A tryptophan, the bulkiest of the amino acids, sits on a helix of this target among arginines, histidines and a cysteine. The protein is a Matrin-type domain-containing protein from Aegilops tauschii subsp. strangulata, and the sequence may cover just one domain of it.

Target sequence: SCQEFKCEICGNHSYWGRRAYERHFKEWRHQHGMRCLGIPNTKNFNEITSIKEATALWERIQAKQGQNKWRPDLEEEYEDKDGNIYNKKTYTDLQRQGLI

The binder is an antibody Fv, which at the outset has no reliable placement on the target.

Starting design: VH: QVQLVESGGGVVQPGGSLRLSCAASGFTSDDDYMHWVRQVPGKGLEWVAIINSDGYEKYYADSVQGRFTISRDNSKKTLFLRMNSLRAEDTAVYYCAKFKGFDPYLHYWGQGTLVTVSS VL: DIQMTQSPSTLSASVGDRVTITCRASQGILNFLAWYQQKPGKAPKLLIYKASNLQSGVPSRFSGSGSGTEFTLTITSLQPEDFATYYCQQVFGMPTFGQGTKVEIK

A model of the two together, with the target as the first chain:
Amino acid sequence: SCQEFKCEICGNHSYWGRRAYERHFKEWRHQHGMRCLGIPNTKNFNEITSIKEATALWERIQAKQGQNKWRPDLEEEYEDKDGNIYNKKTYTDLQRQGLI
Amino acid sequence: QVQLVESGGGVVQPGGSLRLSCAASGFTSDDDYMHWVRQVPGKGLEWVAIINSDGYEKYYADSVQGRFTISRDNSKKTLFLRMNSLRAEDTAVYYCAKFKGFDPYLHYWGQGTLVTVSS
Amino acid sequence: DIQMTQSPSTLSASVGDRVTITCRASQGILNFLAWYQQKPGKAPKLLIYKASNLQSGVPSRFSGSGSGTEFTLTITSLQPEDFATYYCQQVFGMPTFGQGTKVEIK
């Protein structure tokens, strides 16, 4: 019952038991690892511990959003209910229009 | 023009308590996990504690777990470290430090405050 | 936690020398490594981020290289103001520091 779960994104840190594993996606180690990868730590990335999988998913999300790339080192991030990421200007404009 | 200013250091006997403060100013709505890092004189840097932006997540180095408490008051932009059951090995300069936006590197450091634990 | 080991612990050099400081990680950290400079009585100062990116205001004689587990900081022409202690820090997991390298005048 004390199963080991490793997370590459957390620097290959081990989590012991399912509760610790499930909680860690919102905790500092994981949030920090995602920030290092340049990927916003949204619900789309829950249960993903592979750097390759996280990167692949992020590339797909960015392709869906066209040319509006989020840059975590330069801009604030905003997330809608579907997990899409926007810069401040775009989010505010869409929210004002009622589209998100 | 982010500024971090530590205070509250001093000389204390073993077993004593001390509370450090770090006044922060000049930043906006950046992600602001706040850190305490210490340095024994003549030695290297050691991470001590981390607290997230809303204060609910707190993490400690094993060497201080159970004795030190990190906290913050966001209305006053102040970070705290309460140190109980102090030992000689806790003698160090204590720095507060923070990230810049989403950049996960410690861009901002205070000048440090010295804590000396001796009889 | 990811352990960072710096070498050498102390380095004696003359003005004008090329110096190289090495930092090794206990496991792969991609390029998520920073270098800091610290002078006596002062707080550390960020020099290099993402292993090789020079922080604004840092002289071009400083450079960083490496990825995975092996990283180097190089000063190509040591200046009097460069005598200091240098620390690496990994930021891939729980941010941990190397033990430091003191660069002293020979």

The structures here are computed, and each verdict rests on a predicted interface, with no affinity ever measured. Numbering runs sequentially along each chain, not by an antibody scheme. Every step alters the best design so far, called the parent sequence.

## Step 1: Two tyrosines

Heavy-chain I50Y + light-chain F92Y comes out behind in the prediction. The first change enlarges a CDR-H2 side chain and the second adds a hydroxyl in CDR-L3. Neither design docks convincingly, so contacts cannot explain the loss.

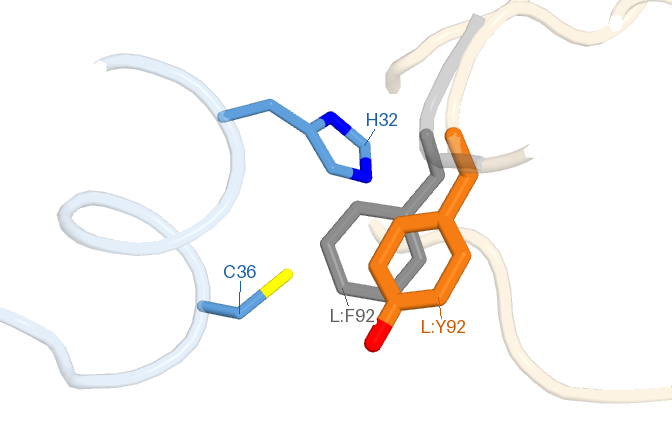
Light-chain F92Y near target H32 and C36, with the old side chain gray, the new one orange and target residues blue. Throughout, dashed lines are the polar contacts of just the one model drawn; the text follows the consensus of the predictions, so the two can differ.

## Step 2: Hydroxyls in CDR-L3

With light-chain V91T + F92Y, the modelled interaction gets weaker. Both changes roughly preserve shape while adding polarity, and the antibody's placement stays too uncertain to suggest a cause.

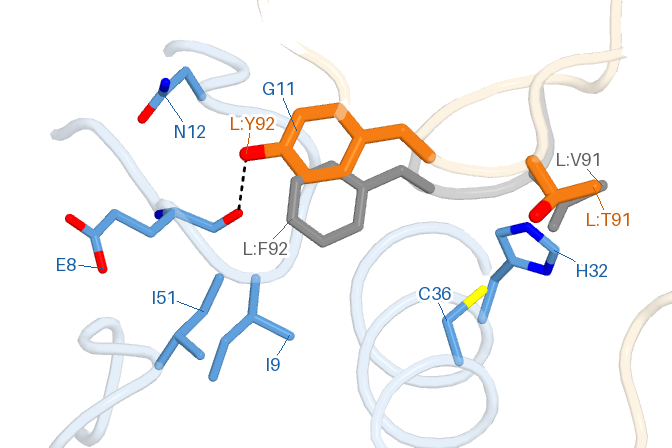
Light-chain V91T + F92Y, with target residues including I9, G11, H32 and C36.

## Step 3: Glycine and glutamine

Heavy-chain F99G + light-chain L30Q falls behind in the prediction. CDR-H3 trades a ring for flexibility, and CDR-L1 swaps a greasy side chain for an amide. There are still no dependable contacts to compare.

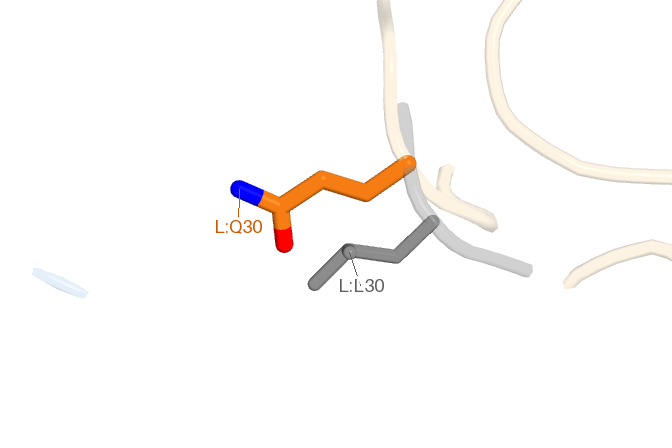
Light-chain L30Q, with no target residue close enough to draw.

## Step 4: Aliphatic residues in CDR-H3

The modelled interaction weakens with heavy-chain F99I + F102L. Both positions stay hydrophobic but lose their flat rings. Shape may therefore matter, though no trustworthy structure backs that guess.

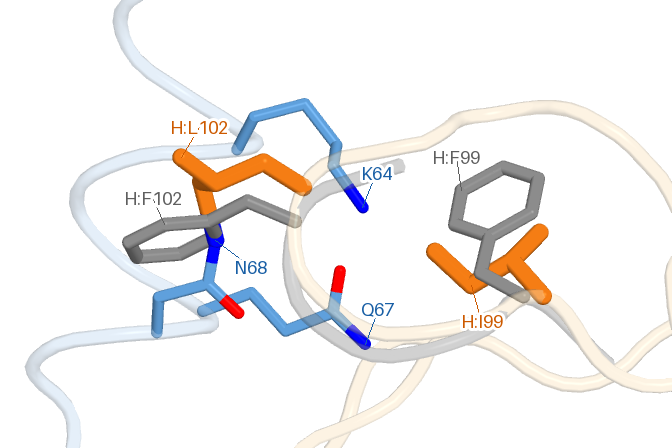
Heavy-chain F99I + F102L beside target K64, Q67 and N68.

## Step 5: Moving tyrosines around

Heavy-chain Y33N + I50Y + F102Y trails the parent sequence in the prediction. CDR-H1 gives up a tyrosine while CDR-H2 and CDR-H3 each gain one. The docking remains unsettled, and no single change can be blamed.

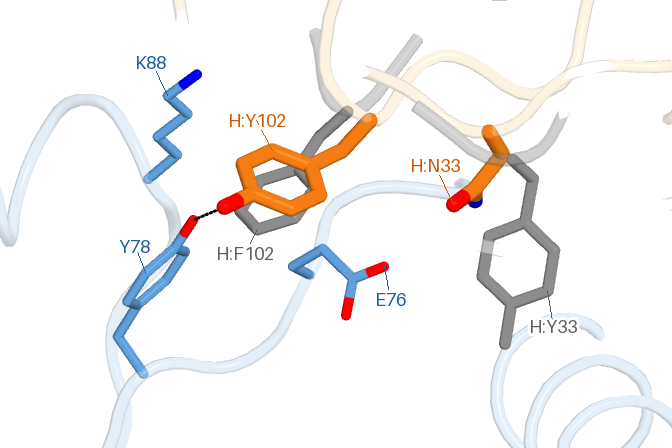
Heavy-chain Y33N + F102Y with target E76, Y78 and K88.

## Step 6: Positive charges and a proline

For heavy-chain D31R + Y59K + F99P, the modelled interaction is weaker. CDR-H1 and CDR-H2 become more positive and proline constrains CDR-H3, but no credible complex emerges to show which matters.

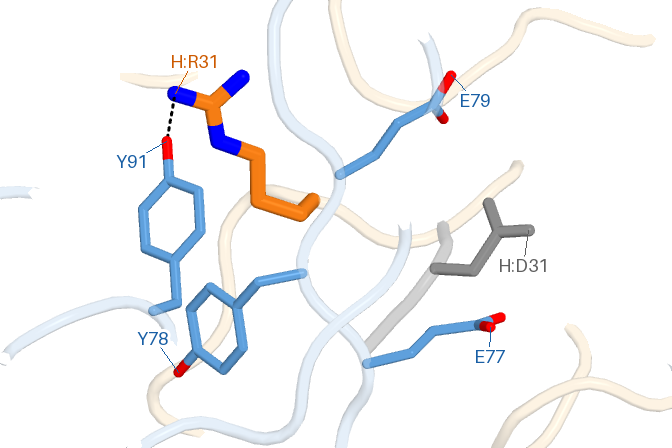
Heavy-chain D31R near target E77, Y78, E79 and Y91.

## Step 7: A longer acid, a larger ring

Heavy-chain D31E + Y59W comes out about level in the prediction and is not kept. Contacts can now be read: heavy-chain W59 in CDR-H2 rests against the target's helical tryptophan, W28, while heavy-chain E31 finds no lasting partner. Two aromatic rings are a plausible match, yet the variant gains nothing overall.

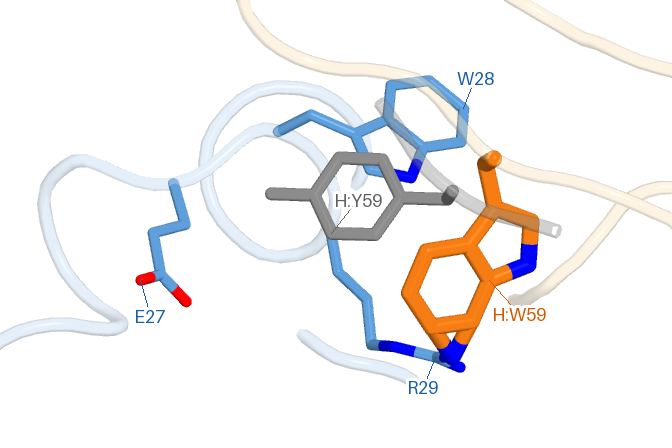
Heavy-chain Y59W alongside target E27, W28 and R29.

## Step 8: Glutamine and histidine

Heavy-chain Y59Q + F102H leaves the modelled interaction essentially unchanged. These smaller, more polar side chains in CDR-H2 and CDR-H3 yield no reliable arrangement, and the parent sequence stays.

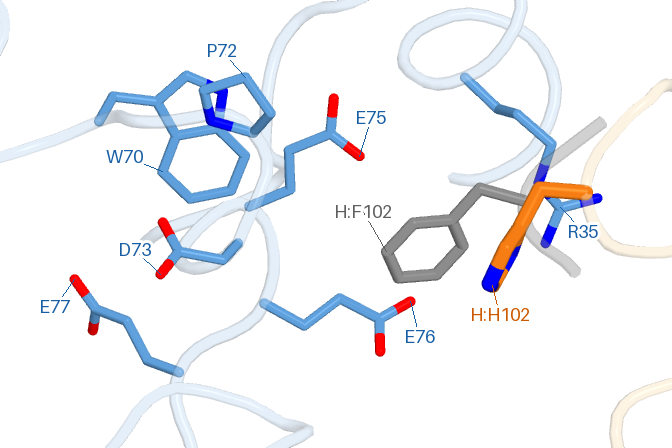
Heavy-chain F102H among target residues including R35, W70 and P72.

## Step 9: Isoleucine and leucine

Heavy-chain Y33I + Y59L roughly ties in the prediction and is set aside. Heavy-chain L59 lies against target W28, while heavy-chain I33 only grazes target W28 and R35. Position 59 can evidently reach the tryptophan without a ring, although that contact again comes with no net advantage.

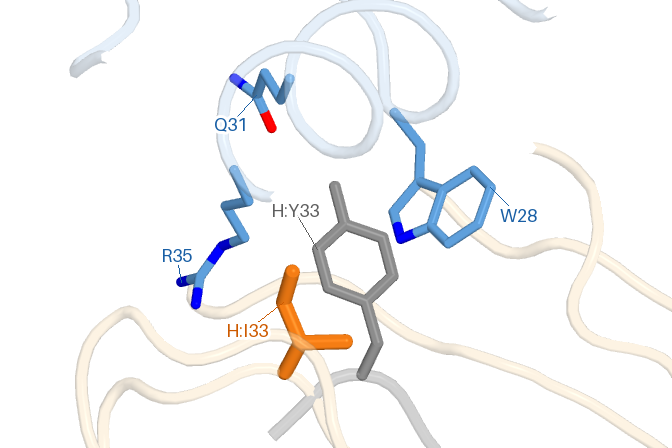
Heavy-chain Y33I with target W28, Q31 and R35.

## Step 10: Two phenylalanines replaced

Heavy-chain F99L + light-chain F32Y weakens the modelled interaction. CDR-H3 loses a ring and CDR-L1 gains a hydroxyl, with no firm geometry to explain the result. The starting design is still the parent sequence.

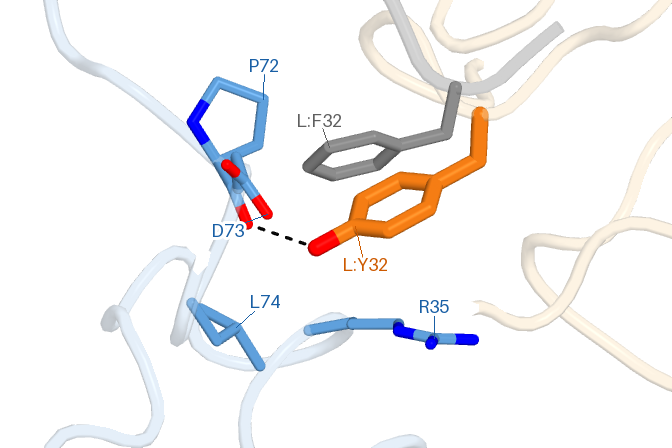
Light-chain F32Y near target R35, P72, D73 and L74.

## Step 11: Neighbours in CDR-H3

With heavy-chain F102Y + D103S, the modelled interaction gets much stronger, and this becomes the parent sequence.

Where the placement was uncertain, heavy-chain Y102 now nestles against target R35, the loop residues G38, I39 and P40, and also W70 and P72. Its backbone hydrogen-bonds to target R35, and its side chain to the backbone of target I39. Heavy-chain S103 only brushes target R35.

Tyrosine seems to suit this spot because its ring packs while its hydroxyl makes a bond that phenylalanine cannot. Still, F102Y was also part of the losing combination in step 5, and removing the neighbouring negative charge may contribute, so the credit belongs to the pair.

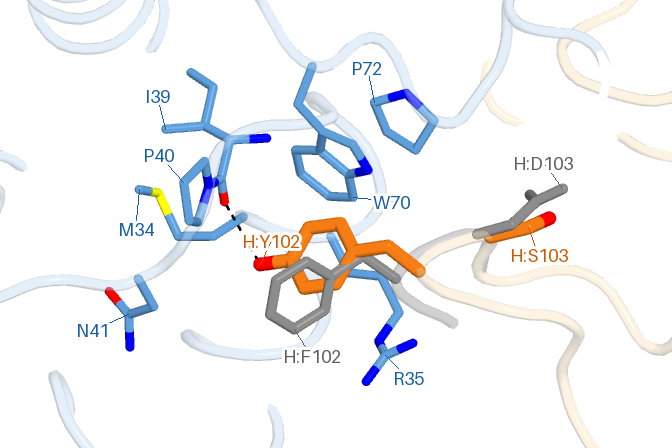
Heavy-chain F102Y + D103S with target residues including R35, I39, P40, W70 and P72.

## Step 12: Changes across three loops

Heavy-chain F99V + light-chain L30I + G93S lands far behind in the prediction. In the parent sequence, heavy-chain F99 presses on target R35, while light-chain L30 and G93 skim target I51 and H32, respectively. The variant no longer docks reliably. Losing the ring against the arginine is a plausible cause, though it is not tested alone.

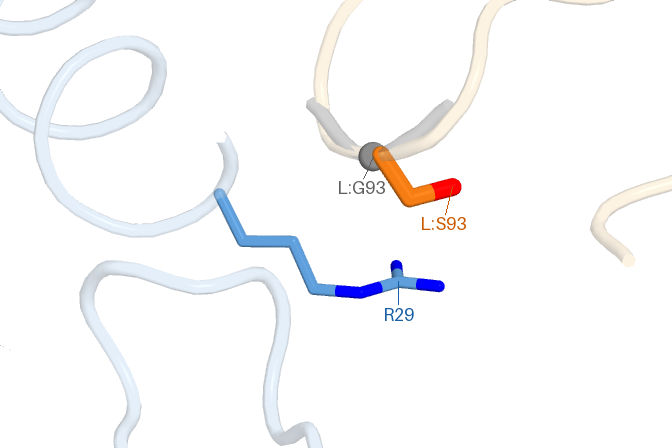
Light-chain G93S overlaid on the earlier pose, near target R29.

## Step 13: Glutamine and valine

Heavy-chain Y33Q + light-chain G93V comes out ahead in the prediction, and both changes are carried forward.

In CDR-H1, the old tyrosine leans on target W28 and hydrogen-bonds to target Q31. The glutamine both packs against W28 and hydrogen-bonds to it, which may suit a residue that is largely hydrophobic yet has polar atoms to satisfy. Light-chain V93 extends glycine's faint contact with target H32 to C10, G11 and W28 as well. The pair gains despite two lost contacts, heavy-chain E57 with target E27 and light-chain M94 with target R29.

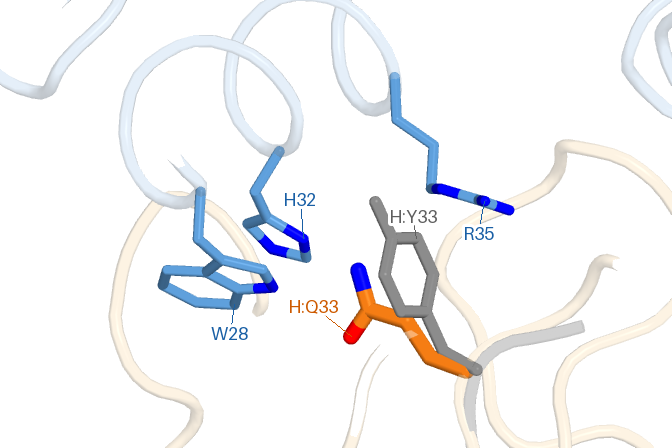
Heavy-chain Y33Q beside target W28, H32 and R35.

## Step 14: Leucine, proline and aspartate

The modelled interaction gets much weaker with heavy-chain S29L + K100P + light-chain F92D. Of the original residues, only light-chain F92 has a steady partner, target G11, and after the changes the placement becomes uncertain. Aspartate may fit poorly where a ring lies against glycine, or proline may distort CDR-H3.

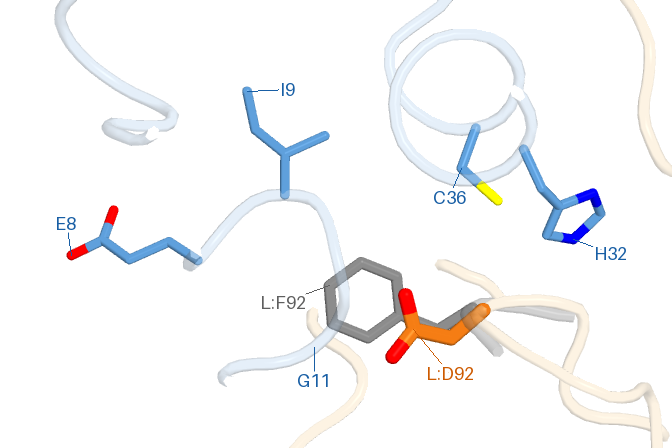
Light-chain F92D overlaid on the earlier pose, with target E8, I9, G11, H32 and C36.

## Step 15: Asparagine, arginine and phenylalanine

Heavy-chain Y59N + K100R + light-chain P95F strengthens the modelled interaction, giving a new parent sequence.

Light-chain P95 makes no consistent contact, whereas F95 packs against target W28 and H32. The antibody shifts, and light-chain F92 picks up target I9. Heavy-chain N59 keeps the tyrosine's contact with target W28, and heavy-chain position 100 has no steady partner before or after. The new CDR-L3 ring meeting two target rings is the most visible explanation, but the three changes are not separated.

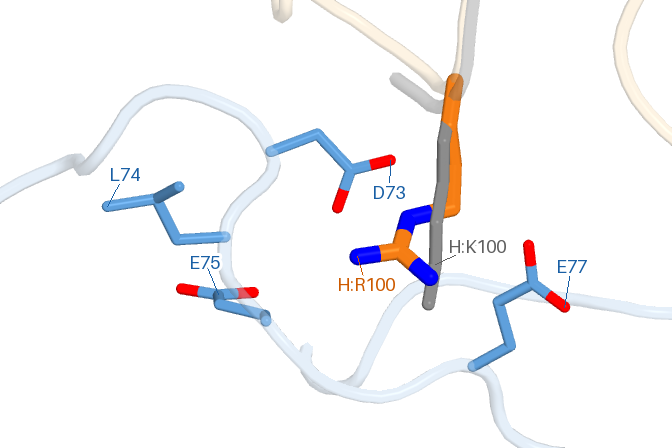
Heavy-chain K100R near target D73, L74, E75 and E77.

## Step 16: An isoleucine and two tryptophans

Heavy-chain Y102I + P104W + light-chain M94W drops far behind in the prediction. All three original residues touch the target: heavy-chain Y102 at R35 and the G38 to P40 loop, heavy-chain P104 at R35 and C36, and light-chain M94 at W28. The variant has no dependable placement. Isoleucine cannot supply tyrosine's side-chain hydrogen bond, and the tryptophans may crowd already occupied spaces.

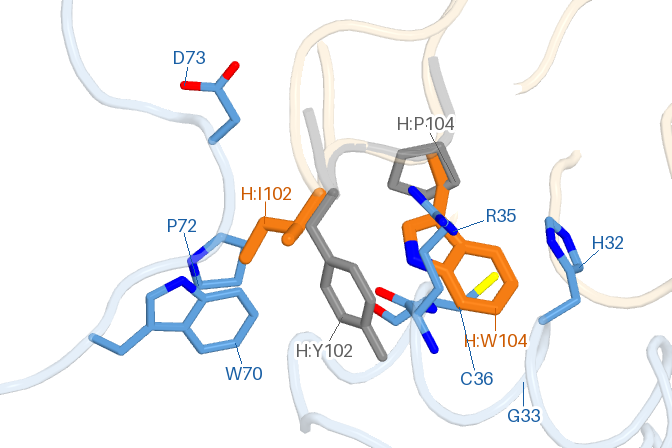
Heavy-chain Y102I + P104W overlaid on the earlier pose, with target residues including R35, C36 and W70.

## Step 17: CDR-H1 and CDR-L1

Heavy-chain T28S + light-chain L30N finishes about even in the prediction and is not adopted. Heavy-chain S28 gains a glancing contact with target E76, and light-chain N30 grazes target I51 just as leucine does. A shift brings light-chain Y49 onto target D73 and takes heavy-chain N59 off target W28, so gains and losses may cancel.

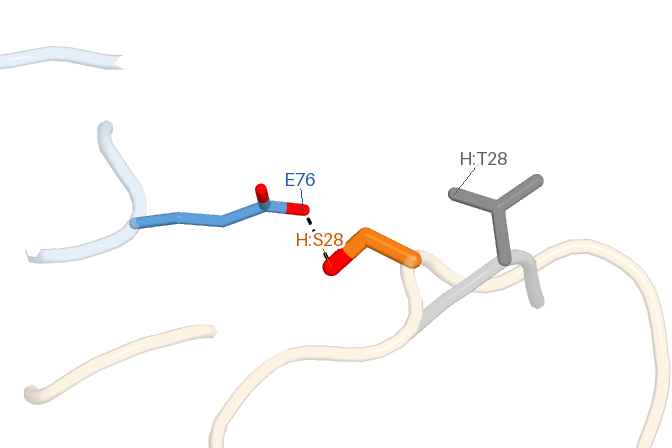
Heavy-chain T28S near target E76.

## Step 18: Two reversions and a phenylalanine

With heavy-chain R100K + Y105F + light-chain V93G, the modelled interaction becomes much weaker. Neither heavy-chain position has a steady target contact before or after, and light-chain position 93 loses only slight contacts with target C10, G11 and R29.

The larger difference lies elsewhere. The antibody shifts, and although light-chain M94 regains target R29, heavy-chain Y102 loses its hydrogen bonds to target R35 and I39 and its packing against G38. Residues with little direct contact may thus help position those with more.

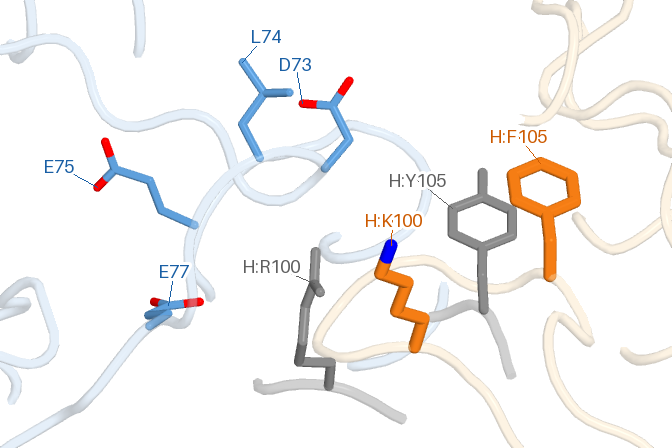
Heavy-chain R100K + Y105F with target D73, L74, E75 and E77.

## What this target wants

The best design is the one from step 15, carrying heavy-chain Y33Q + Y59N + K100R + F102Y + D103S and light-chain G93V + P95F. It comes out far ahead of the start in the prediction, with a confidently modelled interface.

Final design: VH: QVQLVESGGGVVQPGGSLRLSCAASGFTSDDDQMHWVRQVPGKGLEWVAIINSDGYEKNYADSVQGRFTISRDNSKKTLFLRMNSLRAEDTAVYYCAKFRGYSPYLHYWGQGTLVTVSS VL: DIQMTQSPSTLSASVGDRVTITCRASQGILNFLAWYQQKPGKAPKLLIYKASNLQSGVPSRFSGSGSGTEFTLTITSLQPEDFATYYCQQVFVMFTFGQGTKVEIK

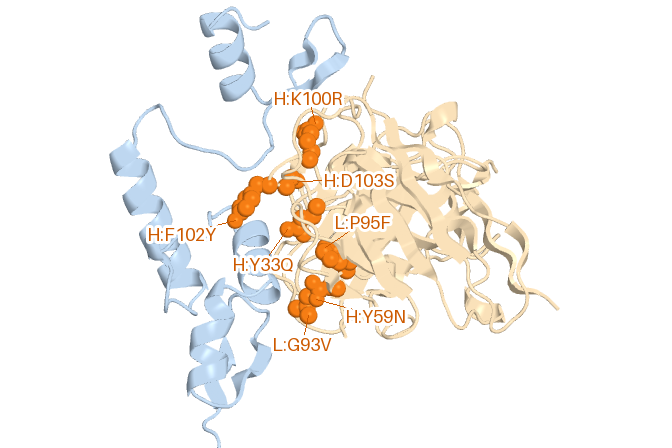
The whole final complex, with the target pale blue, the binder pale orange and side chains that differ from the start as orange spheres.

Around target R35, the predictions favor a closely fitted CDR-H3. Heavy-chain position 102 takes a tyrosine, adopted together with serine at 103, whose ring covers the target's G38 to P40 loop and whose hydroxyl reaches the I39 backbone. Heavy-chain F99 and P104 offer the arginine a flat ring and a compact one, while the backbones of heavy-chain G101 and Y102 hydrogen-bond to it.

Around target W28, they favor a hydrogen-bonding glutamine at heavy-chain 33, with packing from heavy-chain I50 and light-chain M94 and F95. Heavy-chain 59 appears tolerant, reaching W28 with aromatic, aliphatic or amide side chains. Nearby, the backbone of light-chain V91 bonds to target H32, and nonpolar rings at light-chain 92 and 32 cover target I9 and G11, and C36 and L37, respectively.

The warnings all come from combined changes, so they are tentative. The predictions disfavor replacing heavy-chain F99 or light-chain F92, putting an aliphatic residue at heavy-chain 102, and adding bulk at heavy-chain 50 or 104 or light-chain 94. They also favor keeping heavy-chain R100 and Y105 and light-chain V93 together, however little these touch the target.